# Fitting a nanobody to the side of a helix bundle

How does a binder grip a helical surface where leucines and valines lie among glutamines, a serine and charged side chains? It has to cover the greasy patches while leaving the polar groups with partners, because burying a polar group takes away its water. Our target, a four helix bundle protein from Chitinophagaceae, poses this problem to a nanobody of 119 residues.

Target sequence: MENKYVDLEQRTERFSLAIRDFCVKIKKDTINLEYIKQVVRSAGSVGANYIEANDGLGNKDKKMKIRISKKEAKESAYWLRHVLVYEKVDLEKIKLELISEAQQLVLIFAAILRKLDD

Starting nanobody: QVQLVESGGGLVQPGGSLRLSCAASGFTLSEADMYWVRQAPGKGPEWLSHMHYDGSIIKYTDSVKGRFTISRDNAKNTLYLQMNSLKPDDTAVYYCVAFIVKEIFGEYWGQGTQVTVSS

A model of the two together, with the target as the first chain:
């Protein structure tokens, strides 16, 4: 029987891969390349820190890693807003959906942190 | 000072309807991505719907799609959640949450409003 932490680990991985797939589709000019570098890093860090938080850390270190995952999810939404899609409607829709997913991850991590602070 | 104040919760029978309101102050709704989130007893939080700052509706979670409708009134600076065909599983505290676009690191939560769906 899978626990809910495995499901969230998979969800954060899907987020990072969706960011990668989006970045494959956008125009690679000098400006976008900088934003791509930033968002690929931050999106990957969301899941990497969350997996580490679940890997037998003490409560203090677990909270710290989850705070980092939350910060990286916020940062991913920030960098996504900077990526230029040059008025391509399908890419704009994907970008907004990815921003939504990043913000949903922030909400999930915020709630986990509130429980751990109790 | 940023504030979000939810209202409109209460006790309702299965199949009934409620409309939740979220009055915002300290910012305008056109400056924020807005969410409705609920938390049932003993469960983790569940996001329900996302409205982009331009007023477009981005997503509903599958469990409420077709039953719940997010909307806003910019003149009143108020976000709404119309909830139809309510089920006992919809019993929860309902929160609105704001991600103000100009603010990189903060999200703002209201105090929540209790919705109880019971015979």
């Amino acid at each position: 029987m899978e626990n809910k932490y495995v499901d969230l680990e998979q969800r954060t991985e899907r987020f990072s891969l969706a960011i990668r797939d989006f970045c494959v589709k956008i125009k690679k000019d000098t400006i976008n390349l900088e934003y791509i570098k930033q968002v690929v890093r931050s999106a990957g860090s969301v899941g990497a820190n969350y997996i580490e938080a679940n890997d037998g850390l003490g409560n203090k270190d677990k909270k710290m890693k989850i705070r980092i995952s939350k910060k990286e999810a916020k940062e991913s939404a920030y960098w996504l807003r900077h990526v230029l899609v040059y008025e391509k409607v399908d890419l704009e829709k994907i970008k907004l959906e990815l921003i939504s997913e990043a913000q949903q991850l922030v909400l999930i991590f915020a709630a986990i942190l509130r429980k751990l602070d109790d | 000072q940023v504030q979000l104040v939810e209202s409109g919760g209460g006790l309702v029978q299965p199949g009934g309807s409620l409309r939740l309101s979220c009055a915002a102050s300290g910012f305008t709704l056109s400056e924020a991505d807005m969410y409705w989130v609920r938390q049932a007893p003993g469960k983790g939080p569940e996001w329900l719907s996302h409205m982009h700052y331009d007023g477009s509706i981005i997503k509903y979670t599958d469990s409420v799609k077709g039953r719940f409708t997010i909307s806003r009134d910019n003149a009143k600076n108020t976000l709404y959640l119309q909830m139809n065909s309510l089920k006992p599983d919809d019993t929860a505290v309902y929160y609105c949450v704001a991600f103000i676009v100009k603010e990189i690191f903060g999200e703002y939560w209201g105090q929540g409003t209790q919705v109880t769906v019971s015979s």

All structures and effects here are computed, so each verdict comes from a predicted interface and none from an experiment. Residues are numbered sequentially along each chain, without an antibody numbering scheme. Every mutation is in the nanobody, and each mutant is compared with the working design, the best one so far.

## Aspartate 33 to tyrosine, tyrosine 35 to leucine

What happens when these CDR1 positions change together? The mutant is disfavored by the calculation. In the starting design, Asp33 and Tyr35 both hydrogen bond to target Gln103, and Tyr35 also bonds to the backbone of target Ser100 and touches Leu107. The mutant cannot be placed reliably. Disrupting those bonds may be why, but we cannot separate the mutations.

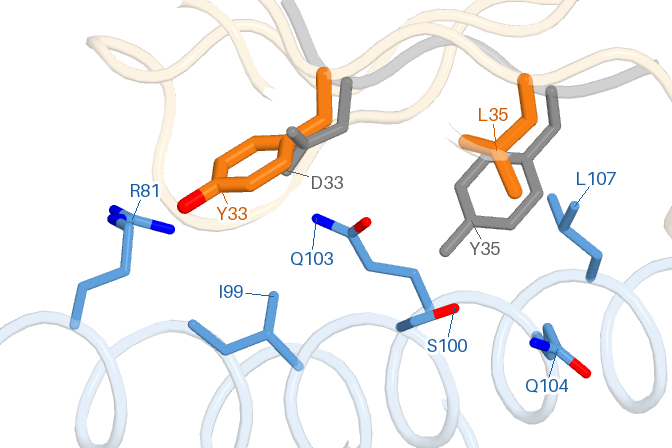
Aspartate 33 to tyrosine and tyrosine 35 to leucine near target Ser100, Gln103 and Leu107, with old side chains gray, new ones orange and target residues blue. Only one of the repeated predictions is pictured each time, with dashes for its possible hydrogen bonds; the description keeps to bonds found in a majority of the models.

## Aspartate 33 to phenylalanine, phenylalanine 99 to asparagine

Suppose CDR1 gains a ring while CDR3 gives one up? This is predicted to diminish binding greatly, and no dependable pose emerges. Phenylalanine cannot make the Asp33 hydrogen bond, while small, polar asparagine is unlike Phe99, which lies against target Gln103, Val106 and Leu107. Either change could be responsible.

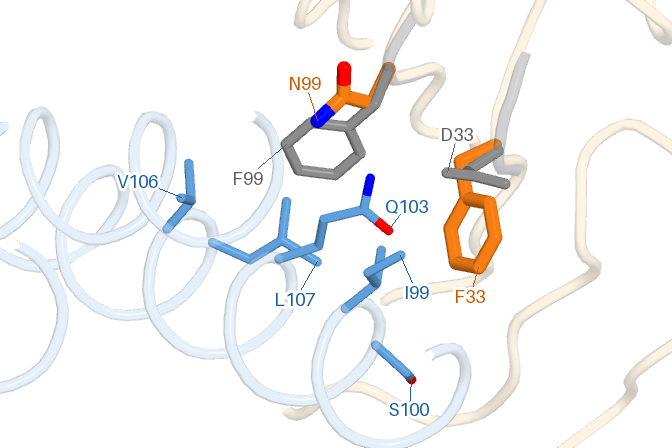
Aspartate 33 to phenylalanine and phenylalanine 99 to asparagine, overlaid on the earlier pose near target Gln103, Val106 and Leu107.

## Phenylalanine 99 to methionine

How does a flexible hydrophobic side chain fare here? It is computed to be strongly unfavorable. The nanobody's placement becomes uncertain, which suggests that greasiness alone cannot replace a flat ring over target Val106 and Leu107.

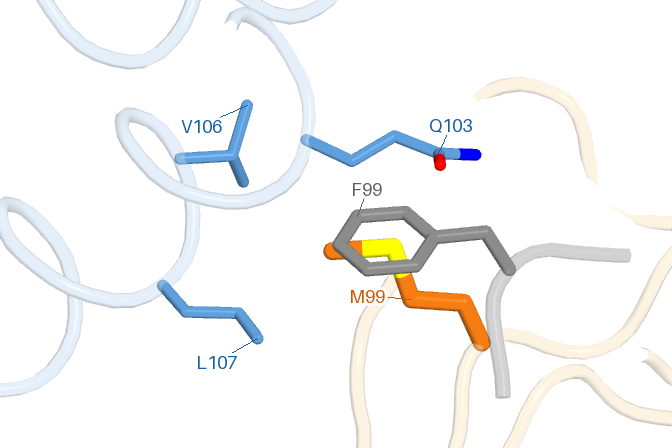
Phenylalanine 99 to methionine beside target Gln103, Val106 and Leu107.

## Phenylalanine 99 to leucine

And a branched one? The calculation strongly disfavors leucine, again without settling on a pose. Leucine is shorter than phenylalanine and probably cannot span the same patch of target.

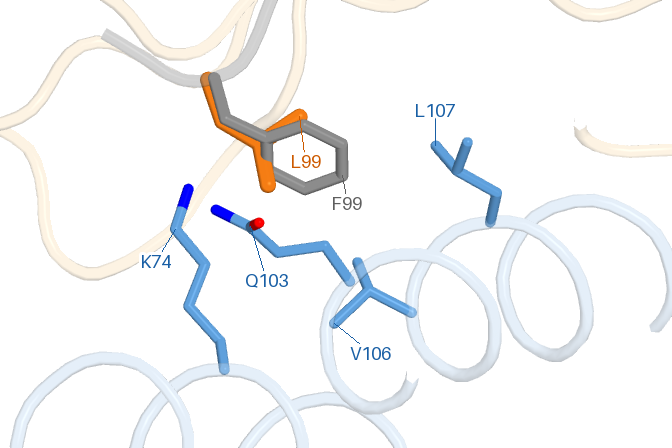
Phenylalanine 99 to leucine beside target Lys74, Gln103, Val106 and Leu107.

## Tyrosine 35 to arginine, isoleucine 58 to leucine

What about a charge in CDR1 with an isomer swap in CDR2? Predicted binding falls sharply, and the pose is unresolved. Arginine would bring a charge close to target Leu107, while leucine would reshape the Ile58 contact with target Leu96. The charge seems the likelier cause, though it is not tested alone.

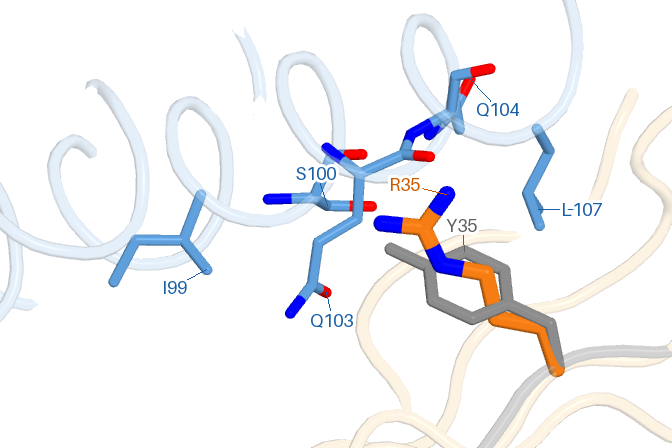
Tyrosine 35 to arginine, overlaid on the earlier pose near target Ser100, Gln103 and Leu107.

## Tyrosine 35 to phenylalanine

What does removing a single hydroxyl do? It is predicted to boost binding. Position 35 gives up its hydrogen bonds to target Ser100 and Gln103, but the ring still touches Gln103 and Leu107 and now meets Gln104. Meanwhile, nanobody His50 gains a hydrogen bond to Gln103. The ring apparently sits better without its hydroxyl, with a neighbor meeting the glutamine's polar needs. The working design now carries Phe35.

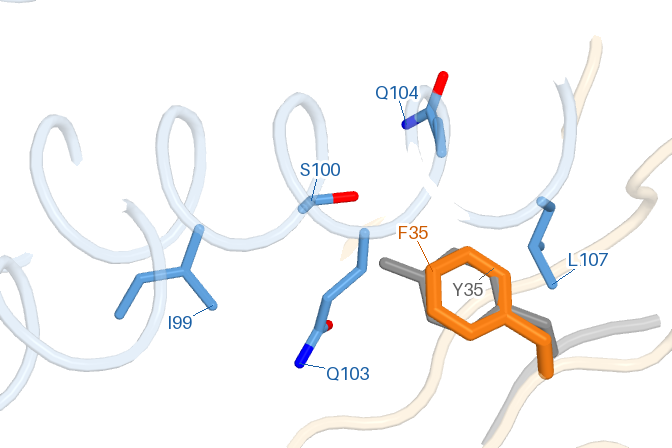
Tyrosine 35 to phenylalanine among target Ser100, Gln103, Gln104 and Leu107.

## Aspartate 33 to serine, phenylalanine 35 to tyrosine

What if the hydroxyl returns and position 33 shrinks? The pair is computed to be very unfavorable, with no trustworthy pose. Restoring tyrosine undoes the previous gain, but the starting design docks with Tyr35. That points to a further cost from serine, which is uncharged and perhaps too short to hold target Gln103.

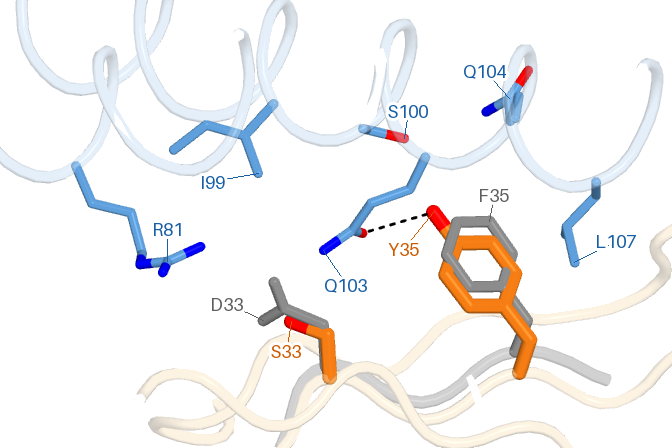
Aspartate 33 to serine and phenylalanine 35 to tyrosine near target Ser100, Gln103 and Leu107.

## Isoleucine 58 to phenylalanine, phenylalanine 99 to lysine

How do a ring in CDR2 and a positive charge in CDR3 combine? They are heavily disfavored by the calculation, which cannot position the mutant convincingly. Lysine would put a charge over target Val106 and Leu107, near the target's own Lys74. The effect of extra bulk beside target Leu96 remains unknown.

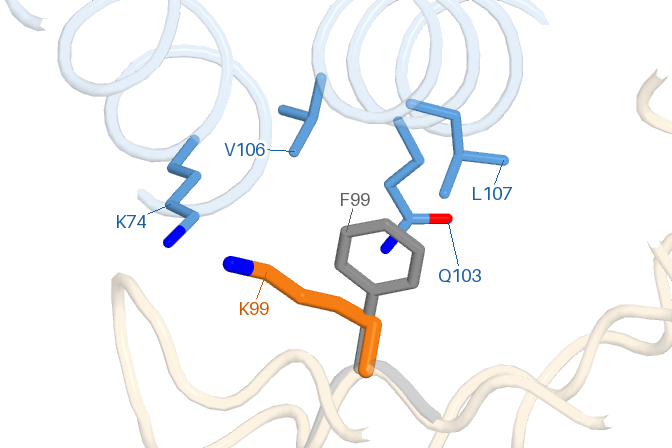
Phenylalanine 99 to lysine, overlaid on the earlier pose near target Lys74, Val106 and Leu107.

## Phenylalanine 99 to aspartate

What about a negative charge instead? Aspartate is predicted to diminish binding severely, leaving the pose in doubt. A short carboxylate would cover little of the target's hydrophobic patch and be costly to pull from water.

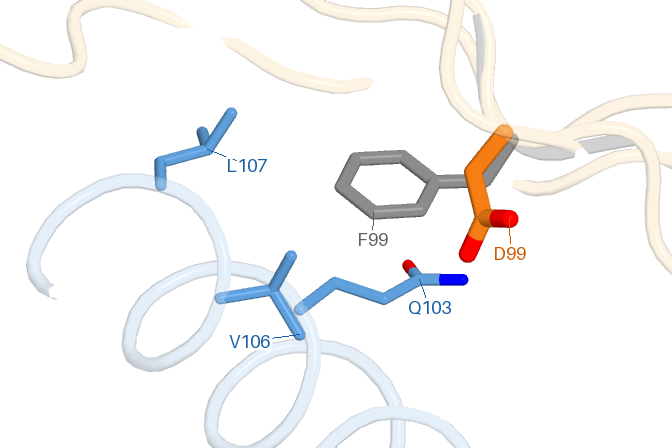
Phenylalanine 99 to aspartate, overlaid on the earlier pose near target Gln103, Val106 and Leu107.

## Valine 101 to isoleucine

Does one more carbon in CDR3 matter? Predicted binding is essentially unchanged. The backbone hydrogen bond to target Arg81 survives, although the side-chain contact with it drops away. Here the backbone may matter more than the choice between similar side chains. We keep Val101.

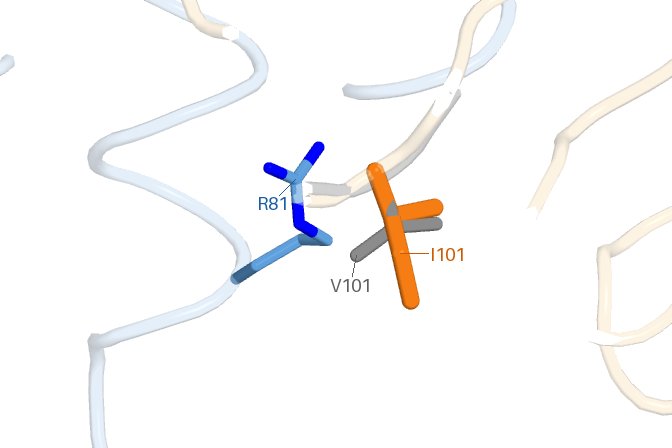
Valine 101 to isoleucine beside target Arg81.

## Phenylalanine 35 to valine, phenylalanine 105 to valine

What follows when two rings become valines? The result is computed to be unfavorable. Val35 makes no lasting target contact, and in CDR3, Val105 only grazes target Lys74, where Phe105 rested on Lys71. Nanobody Trp47 loses its hydrogen bond to target Gln104, and Val97 its contact with target Leu107. Ile58 picks up target Glu97, but the smaller side chains together seem to leave the interface underfilled.

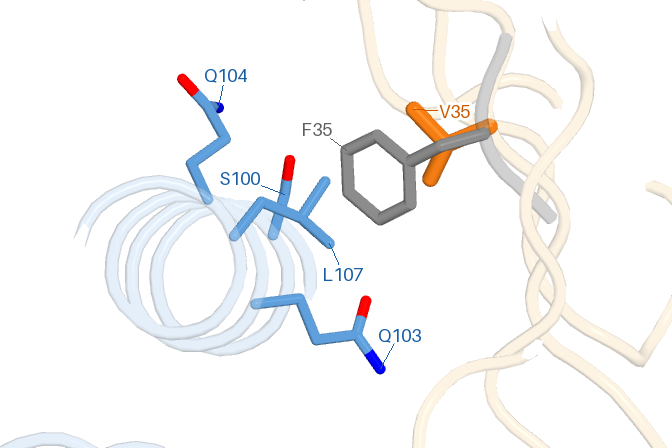
Phenylalanine 35 to valine near target Gln103, Gln104 and Leu107.

## Aspartate 33 to histidine

How does a different hydrogen-bonding group fare at 33? The calculation disfavors it strongly and finds no reliable arrangement. With this mutation standing alone, we can infer that target Gln103 is better served by a compact carboxylate than by a bulkier, mostly neutral ring.

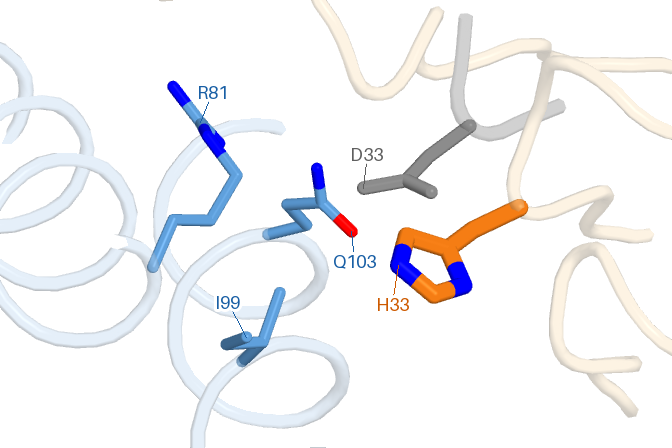
Aspartate 33 to histidine near target Arg81, Ile99 and Gln103.

## Phenylalanine 99 to methionine, with Phe35 present

What does methionine do in this newer background? It is predicted to diminish binding, though less drastically than before. Met99 reaches target Gln103, Val106 and Leu107, just as the ring does. However, nanobody Phe35 loses its contact with target Gln104, and Trp47 its hydrogen bond to that residue. The ring may therefore help seat its neighbors too.

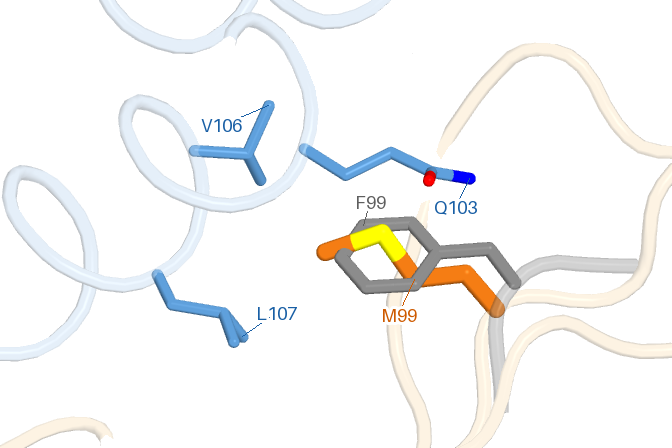
Phenylalanine 99 to methionine against target Gln103, Val106 and Leu107.

## Isoleucine 57 to phenylalanine

What comes of an aromatic side chain at this CDR2 position? The mutant is favored by the calculation. Ile57 has no consistent target contact, whereas Phe57 lies against target Leu96 and Glu97. Nanobody Lys59 also gains a salt bridge to Glu97. The longer ring plausibly extends the interface over surface that isoleucine misses. Phe57 joins Phe35 in the working design.

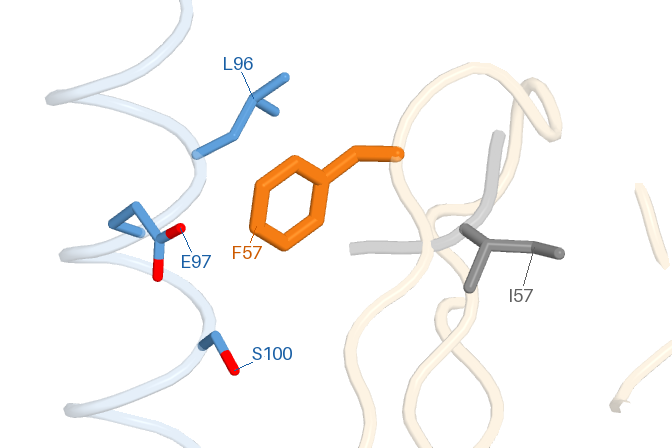
Isoleucine 57 to phenylalanine near target Leu96, Glu97 and Ser100, with the old binder overlaid on the new pose.

## Phenylalanine 35 to tryptophan, lysine 59 to aspartate

How do a larger ring and a reversed charge fare together? They are computed to be highly unfavorable, and the docking is uncertain. Aspartate in CDR2 would replace the Lys59 salt bridge with repulsion from target Glu97. Tryptophan also changes the fit against target Gln103 and Leu107, so this mutant alone cannot assign the cause.

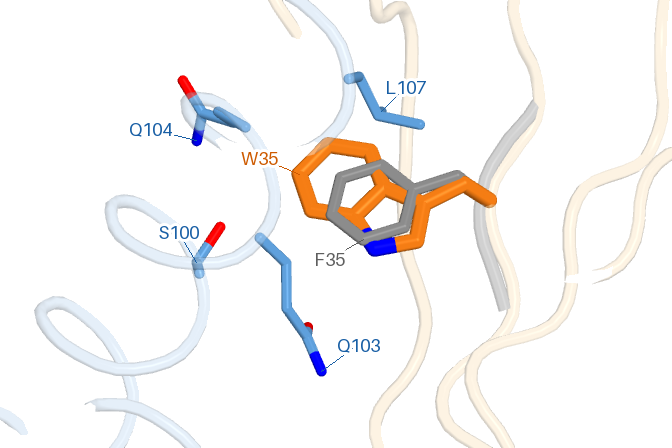
Phenylalanine 35 to tryptophan, overlaid on the earlier pose near target Gln103, Gln104 and Leu107.

## Phenylalanine 35 to tryptophan, histidine 52 to tyrosine

And the same tryptophan with a different CDR2 partner? This pair is predicted to boost binding. Trp35 keeps the contacts with target Gln103, Gln104 and Leu107, adds Ser100, and hydrogen bonds to Gln103. Tyr52 retains the histidine's contact with target Leu96 and extends to target Ile99.

Both rings cover more surface, so neither gets sole credit. Since tryptophan can fit, the charge reversal becomes the likelier problem in the previous mutant. Trp35 and Tyr52 enter the working design alongside Phe57.

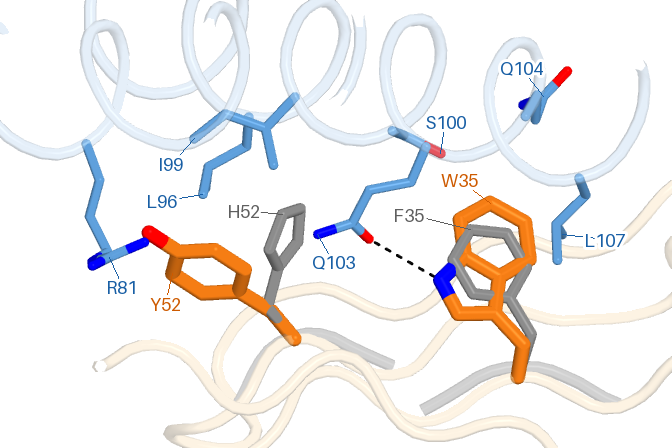
Phenylalanine 35 to tryptophan and histidine 52 to tyrosine among target Leu96, Ile99, Ser100, Gln103, Gln104 and Leu107.

## Aspartate 33 to histidine, valine 101 to glutamate

What if CDR1 gives up a negative charge and CDR3 gains one? The calculation disfavors this by a wide margin. Glu101 keeps the valine's contacts and adds a salt bridge to target Arg81. His33, however, touches target Gln103 without hydrogen bonding, and nanobody Phe57 loses a contact with target Ser100. Histidine's earlier result makes it the main suspect, leaving glutamate's own effect unknown.

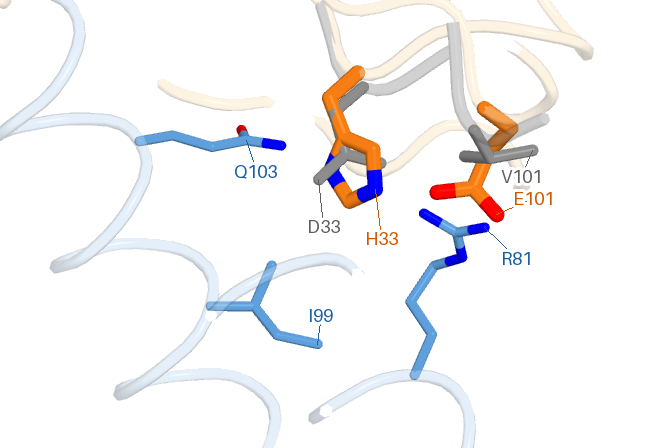
Aspartate 33 to histidine and valine 101 to glutamate near target Arg81, Ile99 and Gln103.

## Phenylalanine 99 to tyrosine

What does adding a hydroxyl to this ring do? It is computed to be unfavorable. Tyr99 still covers target Gln103, Val106 and Leu107 and gains a hydrogen bond to the Gln103 backbone. Yet it loses the contact Phe99 makes with target Lys74, and the backbone of nanobody Gly106 no longer bonds to that lysine. Accommodating the hydroxyl may shift CDR3, costing more than the new bond returns.

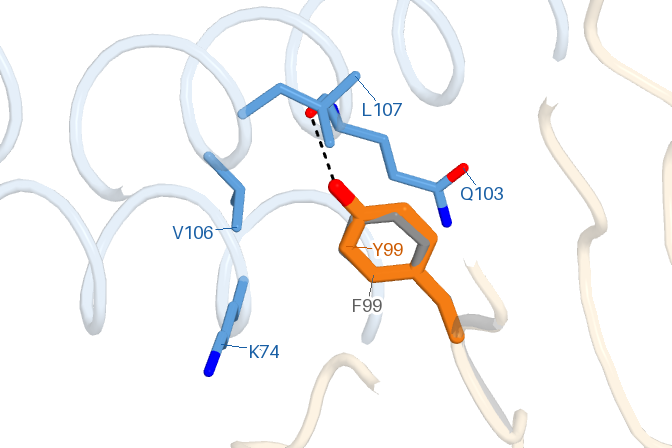
Phenylalanine 99 to tyrosine among target Lys74, Gln103, Val106 and Leu107.

## The resulting design

The best design overall carries tyrosine 35 to tryptophan, histidine 52 to tyrosine and isoleucine 57 to phenylalanine. The calculation favors it greatly over the start and is confident of its interface.

Final nanobody: QVQLVESGGGLVQPGGSLRLSCAASGFTLSEADMWWVRQAPGKGPEWLSHMYYDGSFIKYTDSVKGRFTISRDNAKNTLYLQMNSLKPDDTAVYYCVAFIVKEIFGEYWGQGTQVTVSS

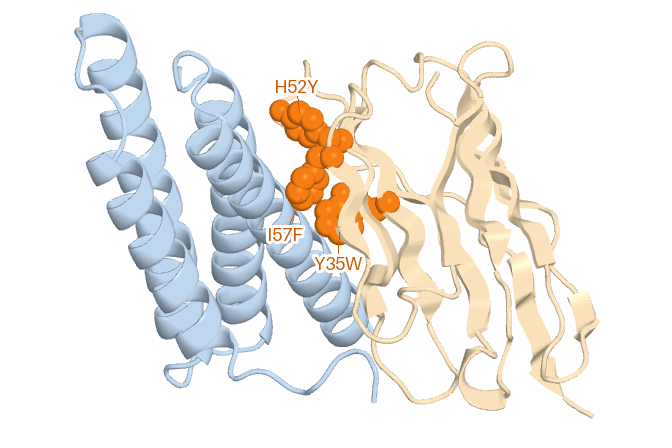
The final complex, with the target pale blue, the nanobody pale orange and side chains that differ from the start as orange spheres.

## What does this target want from a binder?

The predictions favor aromatic cover around target Gln103 and Leu107, with polar partners for the glutamine. On the nanobody, that means phenylalanine at 99, which outperforms every replacement tried, and aspartate at 33. At 35 they favor phenylalanine over tyrosine, and tryptophan over phenylalanine when paired with Tyr52.

Farther along the helix, they favor Phe57 and Tyr52 over the target's Leu96 patch, with Lys59 facing target Glu97. The modelled interface also uses hydrogen bonds from nanobody Trp47 and His50, and backbone bonds from 101 and 106. Position 101 accepts valine or isoleucine.

The predictions argue against replacing Asp33 and against small, flexible or charged side chains at 99. With less certainty, since these come from paired mutations, they discourage small or charged residues at 35 and an acid at 59. They also suggest judging any new hydrogen bond or salt bridge by what the rest of the interface loses.